# Fitting a Minibinder to an HxlR-Type Helical Surface

Let's begin with the surface the binder covered. It belonged to an HTH hxlR-type domain-containing protein from the Terrabacteria group, and it was mostly helical, with aromatic and aliphatic side chains bordered by polar ones.

Here is the target: MNSAVDHKECSSLIQDVLKIFSGKWSFLVLAELIQGKRRFNELRRNLGNVNTKGLTDTLRHLEESGMISRKVFPTVPVTVEYKLTEKGKEFHSIFKEMAAWGGKWLP

And here is the starting minibinder, 77 residues long: MKEKLEKYIEKGKEIIEKAKKTGENKEALKELEGLFEMIFEILEEAYNKGNEKDSKLAFLYLAILYILIVDFKKSLQ

In silico complex, binder last:
């Protein structure tokens, strides 16, 4: 096997990873959202009390990267939820398969 | 390179095991974040230098650590 796991495909994924994880809290946010959609304060609480500016910047970055979506509900007061997009879920699945492969074949 | 990455993963496992015993989960997450950043920097440096072998290896270990963190967070629920 060969072209399907060749230099171009792996390098493109690494490039995407470098871009996606450039946000300080990106991987923690993704790890949290794989378990379900969250409101901002739920994320802050579950991530060990990250600072508000840092989390806000990270969420904007991940939304701009297409990894998460932000949904506003017309409740009183207004409810804002974050969840993984299909892209974000697929990205997680790739990491899961790589980790499984590594655990099986690396000493 | 591989030895260094292996040490980071073993340290990650030790951090998680300690947190399960002590309940200091927020401190563990902060330490795991530090390890993730270390592997990420290795990946970034290798990628920017065109070192395909090292970047692929660092990427694999980054994925391993990410899943360890996901599993740890799942265990807290």

The binder's second helix lay across target residues I14, L18, F21 and F27. Its third helix shared some of that ground and extended over target A31 and the stretch from H92 to L106.

Every structure and outcome I'll describe reflects how a prediction model saw the interface, and none was measured in a lab. A script chose the mutations, making each variant from the best design so far, which I'll call the baseline.

## 1. Y66A

Binder Y66, on the third helix, rested against target F27, A31 and F95. So here's the deal with the Y66A variant: it was predicted to bind far worse.

The model could not place the binder reliably, leaving no contacts to inspect. Alanine removes the whole aromatic ring, so it probably left a hollow between those hydrophobic residues.

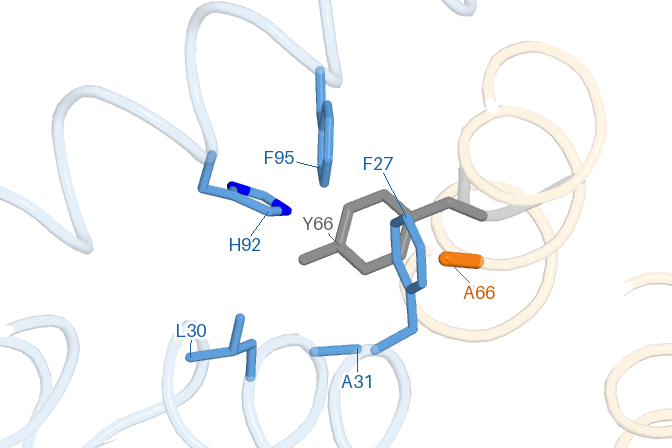
Y66A is shown with the old side chain gray, the new one orange, and target F27, A31 and F95 blue. Each close-up shows one of several predicted models, with close polar atoms joined by dashes; a bond that most other predictions lack is treated as absent in the text.

## 2. L60I

On the same helix, binder L60 touched target M98, W101 and L106. Predicted binding strength for the L60I variant was higher, and it became the baseline.

Isoleucine kept W101 and L106 but gave up M98. Elsewhere, binder K2 reached target L106, and binder K30 and E33 reached target G48, while some second-helix packing was lost. Branching nearer the backbone may have helped by shifting how the whole binder sat.

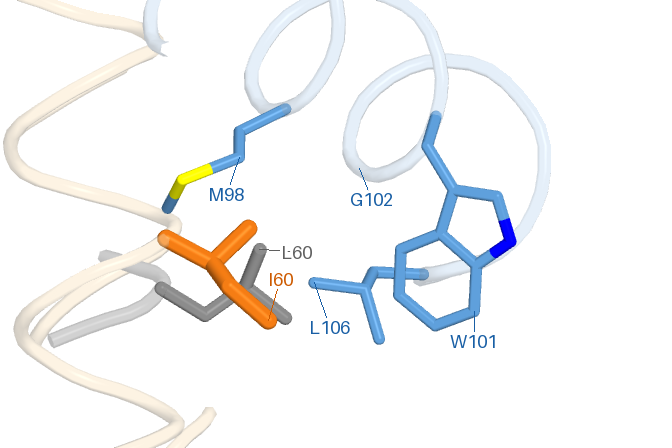
L60I appears beside target M98, W101 and L106.

## 3. K74S

Near the end of the third helix, binder K74 only grazed target Q35. K74S was neutral for predicted binding, and the baseline stayed.

Serine made similarly faint contact with Q35. The lysine's length and charge apparently contributed little at this edge.

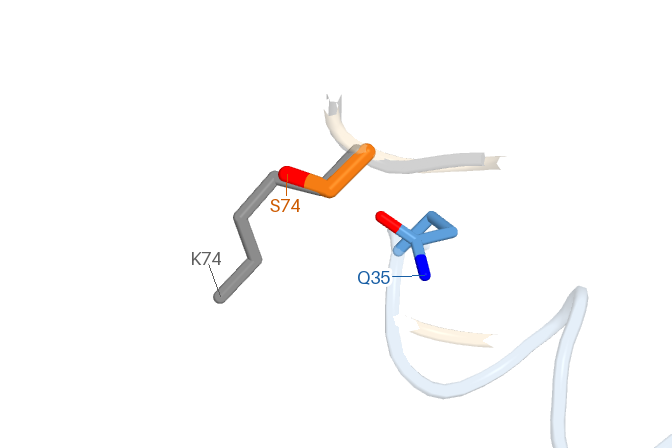
K74S is drawn with target Q35.

## 4. F59W

Binder F59, on the third helix, sat among target V17, F95 and M98. Under F59W, modelled binding was preserved, with no change of baseline.

Tryptophan kept V17 and F95 and reached L18 and F27, but it lost M98, and binder L43 lost target L18. The larger ring seems to have traded contacts without a net benefit.

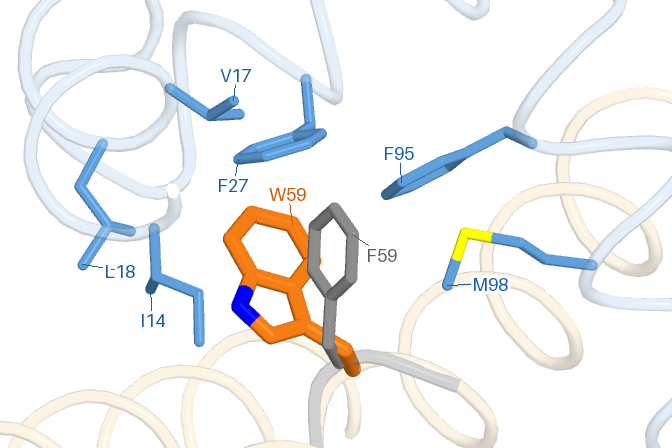
F59W is seen among target V17, L18, F27, F95 and M98.

## 5. F59L

F59L replaced that same phenylalanine, lying against target V17, F95 and M98, with leucine. Carrying it, the binder was expected to attach more firmly, so F59L joined L60I in the baseline.

Leucine touched the same residues. Binder E44 gained target L18, while the contacts from binder K30 and E33 to target G48 disappeared. These changes don't clearly explain the gain, though a smaller aliphatic side chain may have fitted more comfortably than either ring.

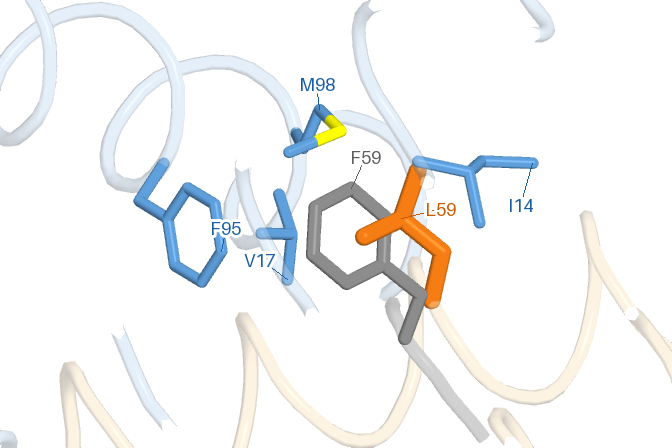
F59L is shown against target V17, F95 and M98.

## 6. F36Y

Over on the second helix, binder F36 leaned on target F21 and F27. F36Y was worth a look, because it didn't appreciably move predicted binding. It was not kept.

Tyrosine held both contacts and added a hydrogen bond to the F21 backbone. A hydroxyl must give up water to form such a bond, and that cost may have cancelled the benefit.

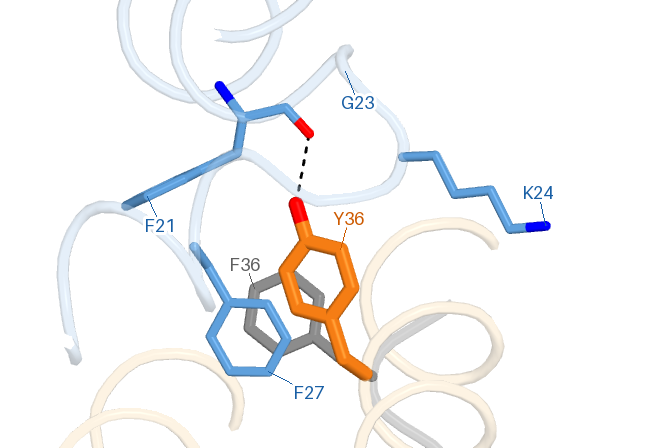
F36Y appears with target F21, K24 and F27.

## 7. K26T and A63W

Binder K26, on the second helix, touched target G48, and binder A63, on the third, nestled against target F95, M98 and A99. Here's the deal with K26T plus A63W: the pair was predicted to bind far worse.

No trustworthy arrangement of the complex emerged. I suspect tryptophan was too large for the alanine's space, but this variant couldn't separate the two mutations.

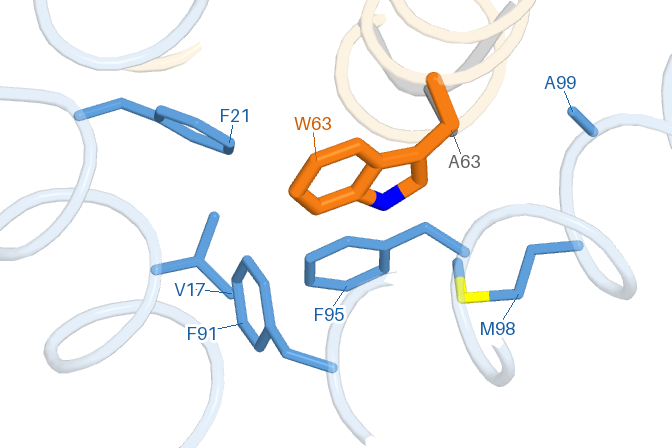
A63W is drawn among target F95, M98 and A99.

## 8. L29Y and Y66S

Binder L29, on the second helix, just brushed target N46. Binder Y66 touched target A31 and F95 and now hydrogen-bonded to H92. Computed binding strength for L29Y with Y66S was far below the baseline's.

The model found no convincing bound position. Losing the ring at 66 was the likelier cause, given Y66A, although L29Y may have contributed.

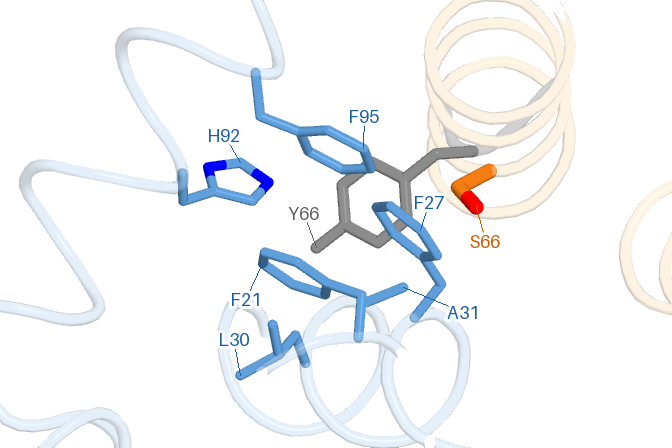
Y66S is seen beside target A31, H92 and F95.

## 9. K74F

In this baseline, binder K74 lay against target Q35. K74F was computed to be neutral for binding, so lysine stayed.

Phenylalanine touched target I34 as well as Q35. Binder Q77 gained a hydrogen bond to Q35, while binder Y66 lost its bond to target H92. Extra hydrophobic surface at this rim seemed to buy little.

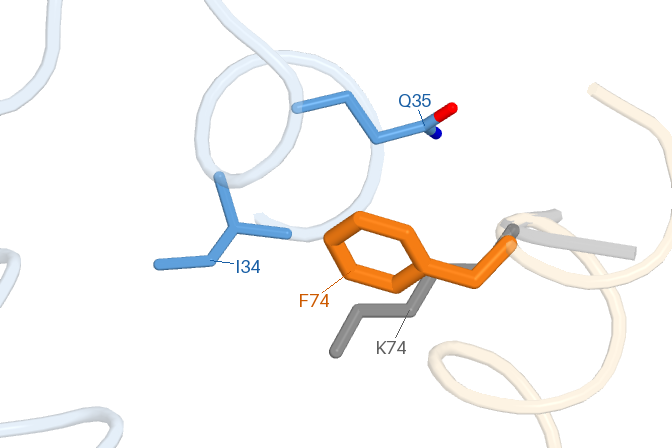
K74F is shown with target I34 and Q35.

## 10. V70I

One turn back along the helix, binder V70 contacted target A31 and H92. Predicted binding under V70I was preserved, and valine remained.

Isoleucine kept both neighbours and added target I34, but binder Y66 slipped off A31. There was apparently room for another carbon, without much reward for it.

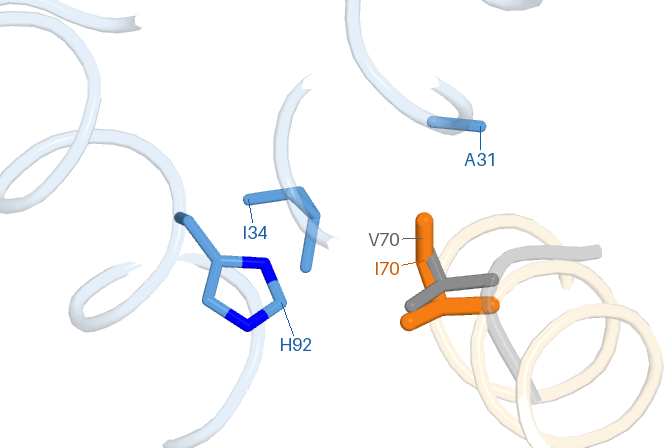
V70I appears next to target A31, I34 and H92.

## 11. K74M

K74M swapped the binder lysine beside target Q35 for an uncharged chain of similar shape. With it, the binder was expected to attach about as firmly, and the baseline held.

Methionine still touched Q35, binder Q77 hydrogen-bonded to that residue, and binder Y47 reached target S11. With serine, phenylalanine and methionine all matching lysine, position 74 looked permissive.

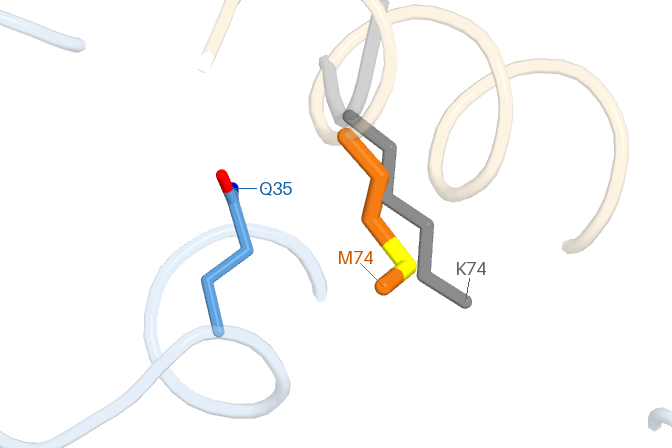
K74M is drawn beside target Q35.

## 12. V70K

V70K put a charge where binder valine met target A31 and H92. It was worth a look because it impaired predicted binding.

Lysine touched target A31, I34 and H92, just as isoleucine had, so the contacts alone don't explain the difference. Partly burying a charge among largely nonpolar neighbours probably carried a cost that valine and isoleucine avoided.

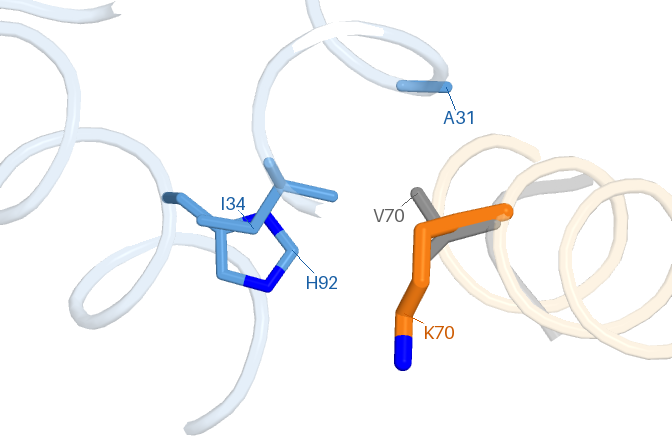
V70K is seen with target A31, I34 and H92.

## 13. I67V

Binder I67, on the third helix, met target F95, K96 and A99. I67V was neutral for modelled binding and was not carried forward.

The shorter valine retained K96 and A99 but no longer reached F95. That contact seemed dispensable, perhaps because binder L59, A63 and Y66 also covered F95.

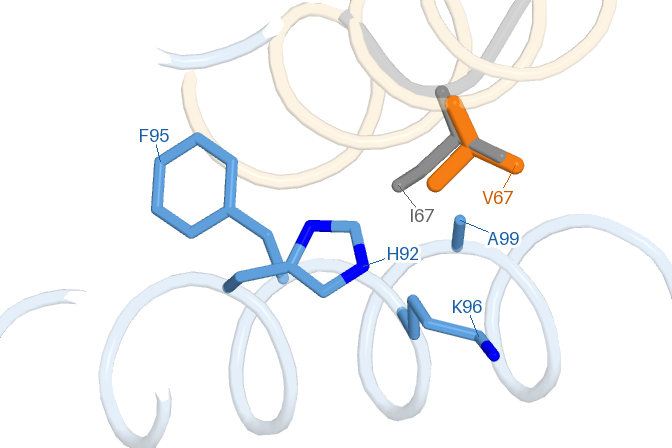
I67V is shown near target F95, K96 and A99.

## 14. F40D and I60Q

Binder F40, on the second helix, covered target L18, F21 and S22, while binder I60 touched target W101 and L106. Under F40D with I60Q, predicted binding was severely impaired.

The binder's placement became too uncertain to read contacts from. Both mutations offered polar groups to hydrophobic patches, and aspartate brought a charge too. Either or both could have caused the loss.

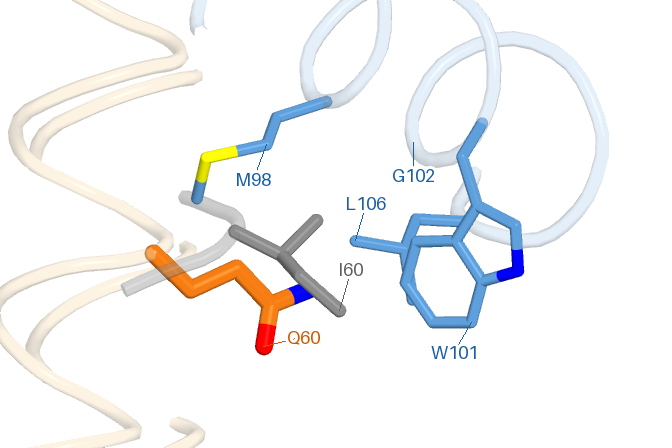
I60Q appears among target M98, W101 and L106.

## 15. E33Q

On the second helix, binder E33 hydrogen-bonded to target W25 and touched F27. Carrying E33Q, the binder was predicted to attach with about equal firmness, so glutamate stayed.

Glutamine instead bonded to the backbone of target K24 and rested against W25. One polar arrangement apparently substituted for another, suggesting the negative charge was not essential.

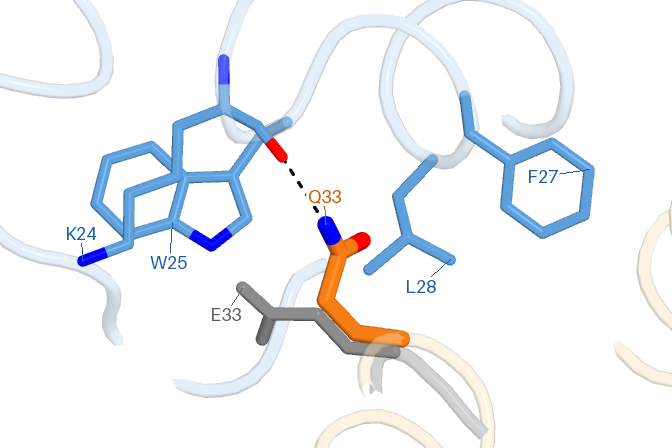
E33Q is drawn with target K24, W25 and F27.

## 16. A63F

Binder A63 pointed its methyl group at target F95, M98 and A99. So here's the deal with A63F: its modelled binding was far worse.

Phenylalanine touched the same residues, but binder L59 lost target M98. The ring probably wedged the helices apart where alanine let them approach closely. This single mutation also supported the suspicion that bulk had hurt the variant containing A63W.

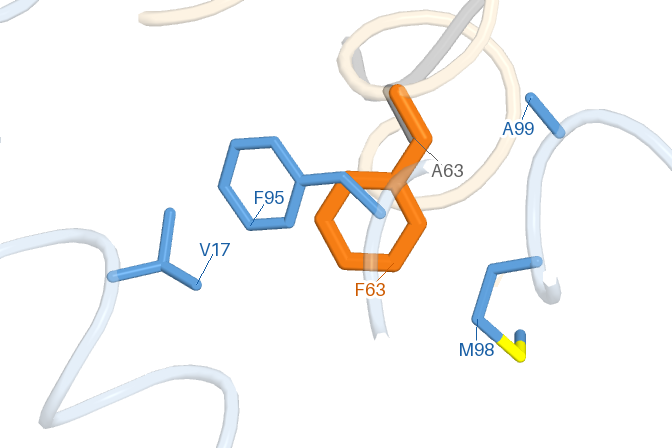
A63F is seen against target F95, M98 and A99.

## 17. I64Y

Next door, binder I64 lay over target A99 and G102. Predicted binding strength for the I64Y variant was lower than for the baseline.

Tyrosine kept only A99, and binder A63 lost its own contact with that residue. Alanine and glycine make a shallow surface close to the backbone, where a rigid ring may have disturbed the fit.

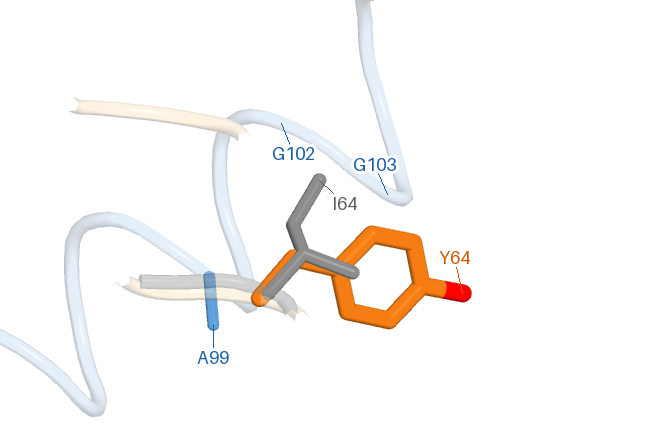
I64Y is shown over target A99, G102 and G103.

## 18. Y66N

Binder Y66 contacted target A31 and F95 and hydrogen-bonded to H92. Y66N was unfavorable for predicted binding.

Asparagine retained only F95. The drop was less severe than in the variants with alanine or serine here, but a short amide apparently couldn't span the site as tyrosine did.

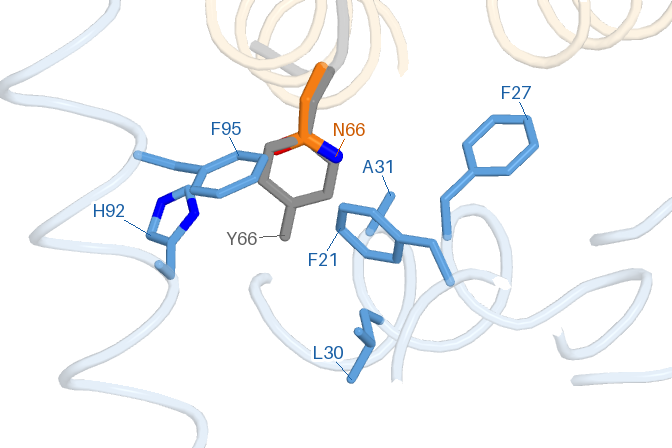
Y66N appears with target A31, H92 and F95.

## 19. I64M and I67M

Binder I64 faced target A99 and G102, and binder I67 faced target F95, K96 and A99. Under I64M with I67M, predicted binding was improved, and both entered the baseline.

M64 kept the same partners, while M67 exchanged F95 for H92. Binder E33 also reached target K24, and binder Q77 hydrogen-bonded to target Q35. Flexible, unbranched methionines may have followed this helix surface better, but neither was tested alone, so the credit belongs to the pair.

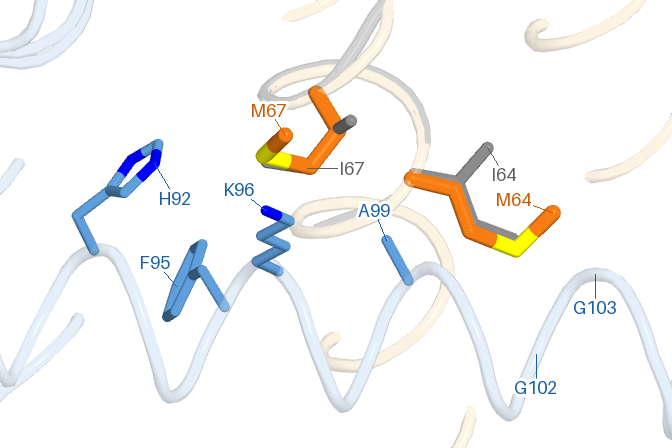
I64M and I67M are drawn along target H92, K96, A99 and G102.

## What this target wants from a binder

The best design carried F59L, L60I, I64M and I67M. It was predicted to bind far better than the start, with a confidently modelled interface.

Here is its sequence: MKEKLEKYIEKGKEIIEKAKKTGENKEALKELEGLFEMIFEILEEAYNKGNEKDSKLALIYLAMLYMLIVDFKKSLQ

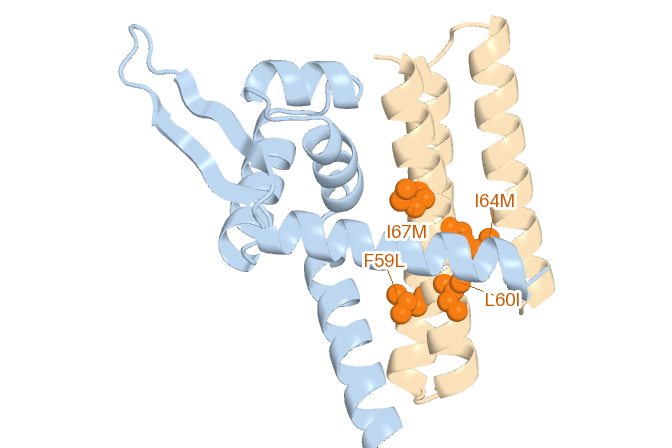
The whole final complex shows the target in pale blue and the binder in pale orange, with side chains changed from the start as orange spheres.

The predictions favored a closely fitting, hydrophobic third helix. That meant binder leucine at 59 against target V17, F95 and M98, isoleucine at 60 against W101 and L106, and a small alanine at 63. They also favored tyrosine at 66, spanning target A31, H92 and F95, the methionine pair at 64 and 67, and valine or isoleucine at 70.

On the binder's second helix, aromatic residues at 36 and 40 covered target L18, F21 and F27, although 40 was never mutated alone. Toward the edges, position 33 accepted glutamate or glutamine, and 74 accepted everything tried.

The predictions argued against rings at 63 or 64, short replacements at 66, lysine at 70, and polar residues at 40 and 60 together. Added contacts and hydrogen bonds often changed little, and each predicted gain came from reshaping hydrophobic side chains that already faced the target.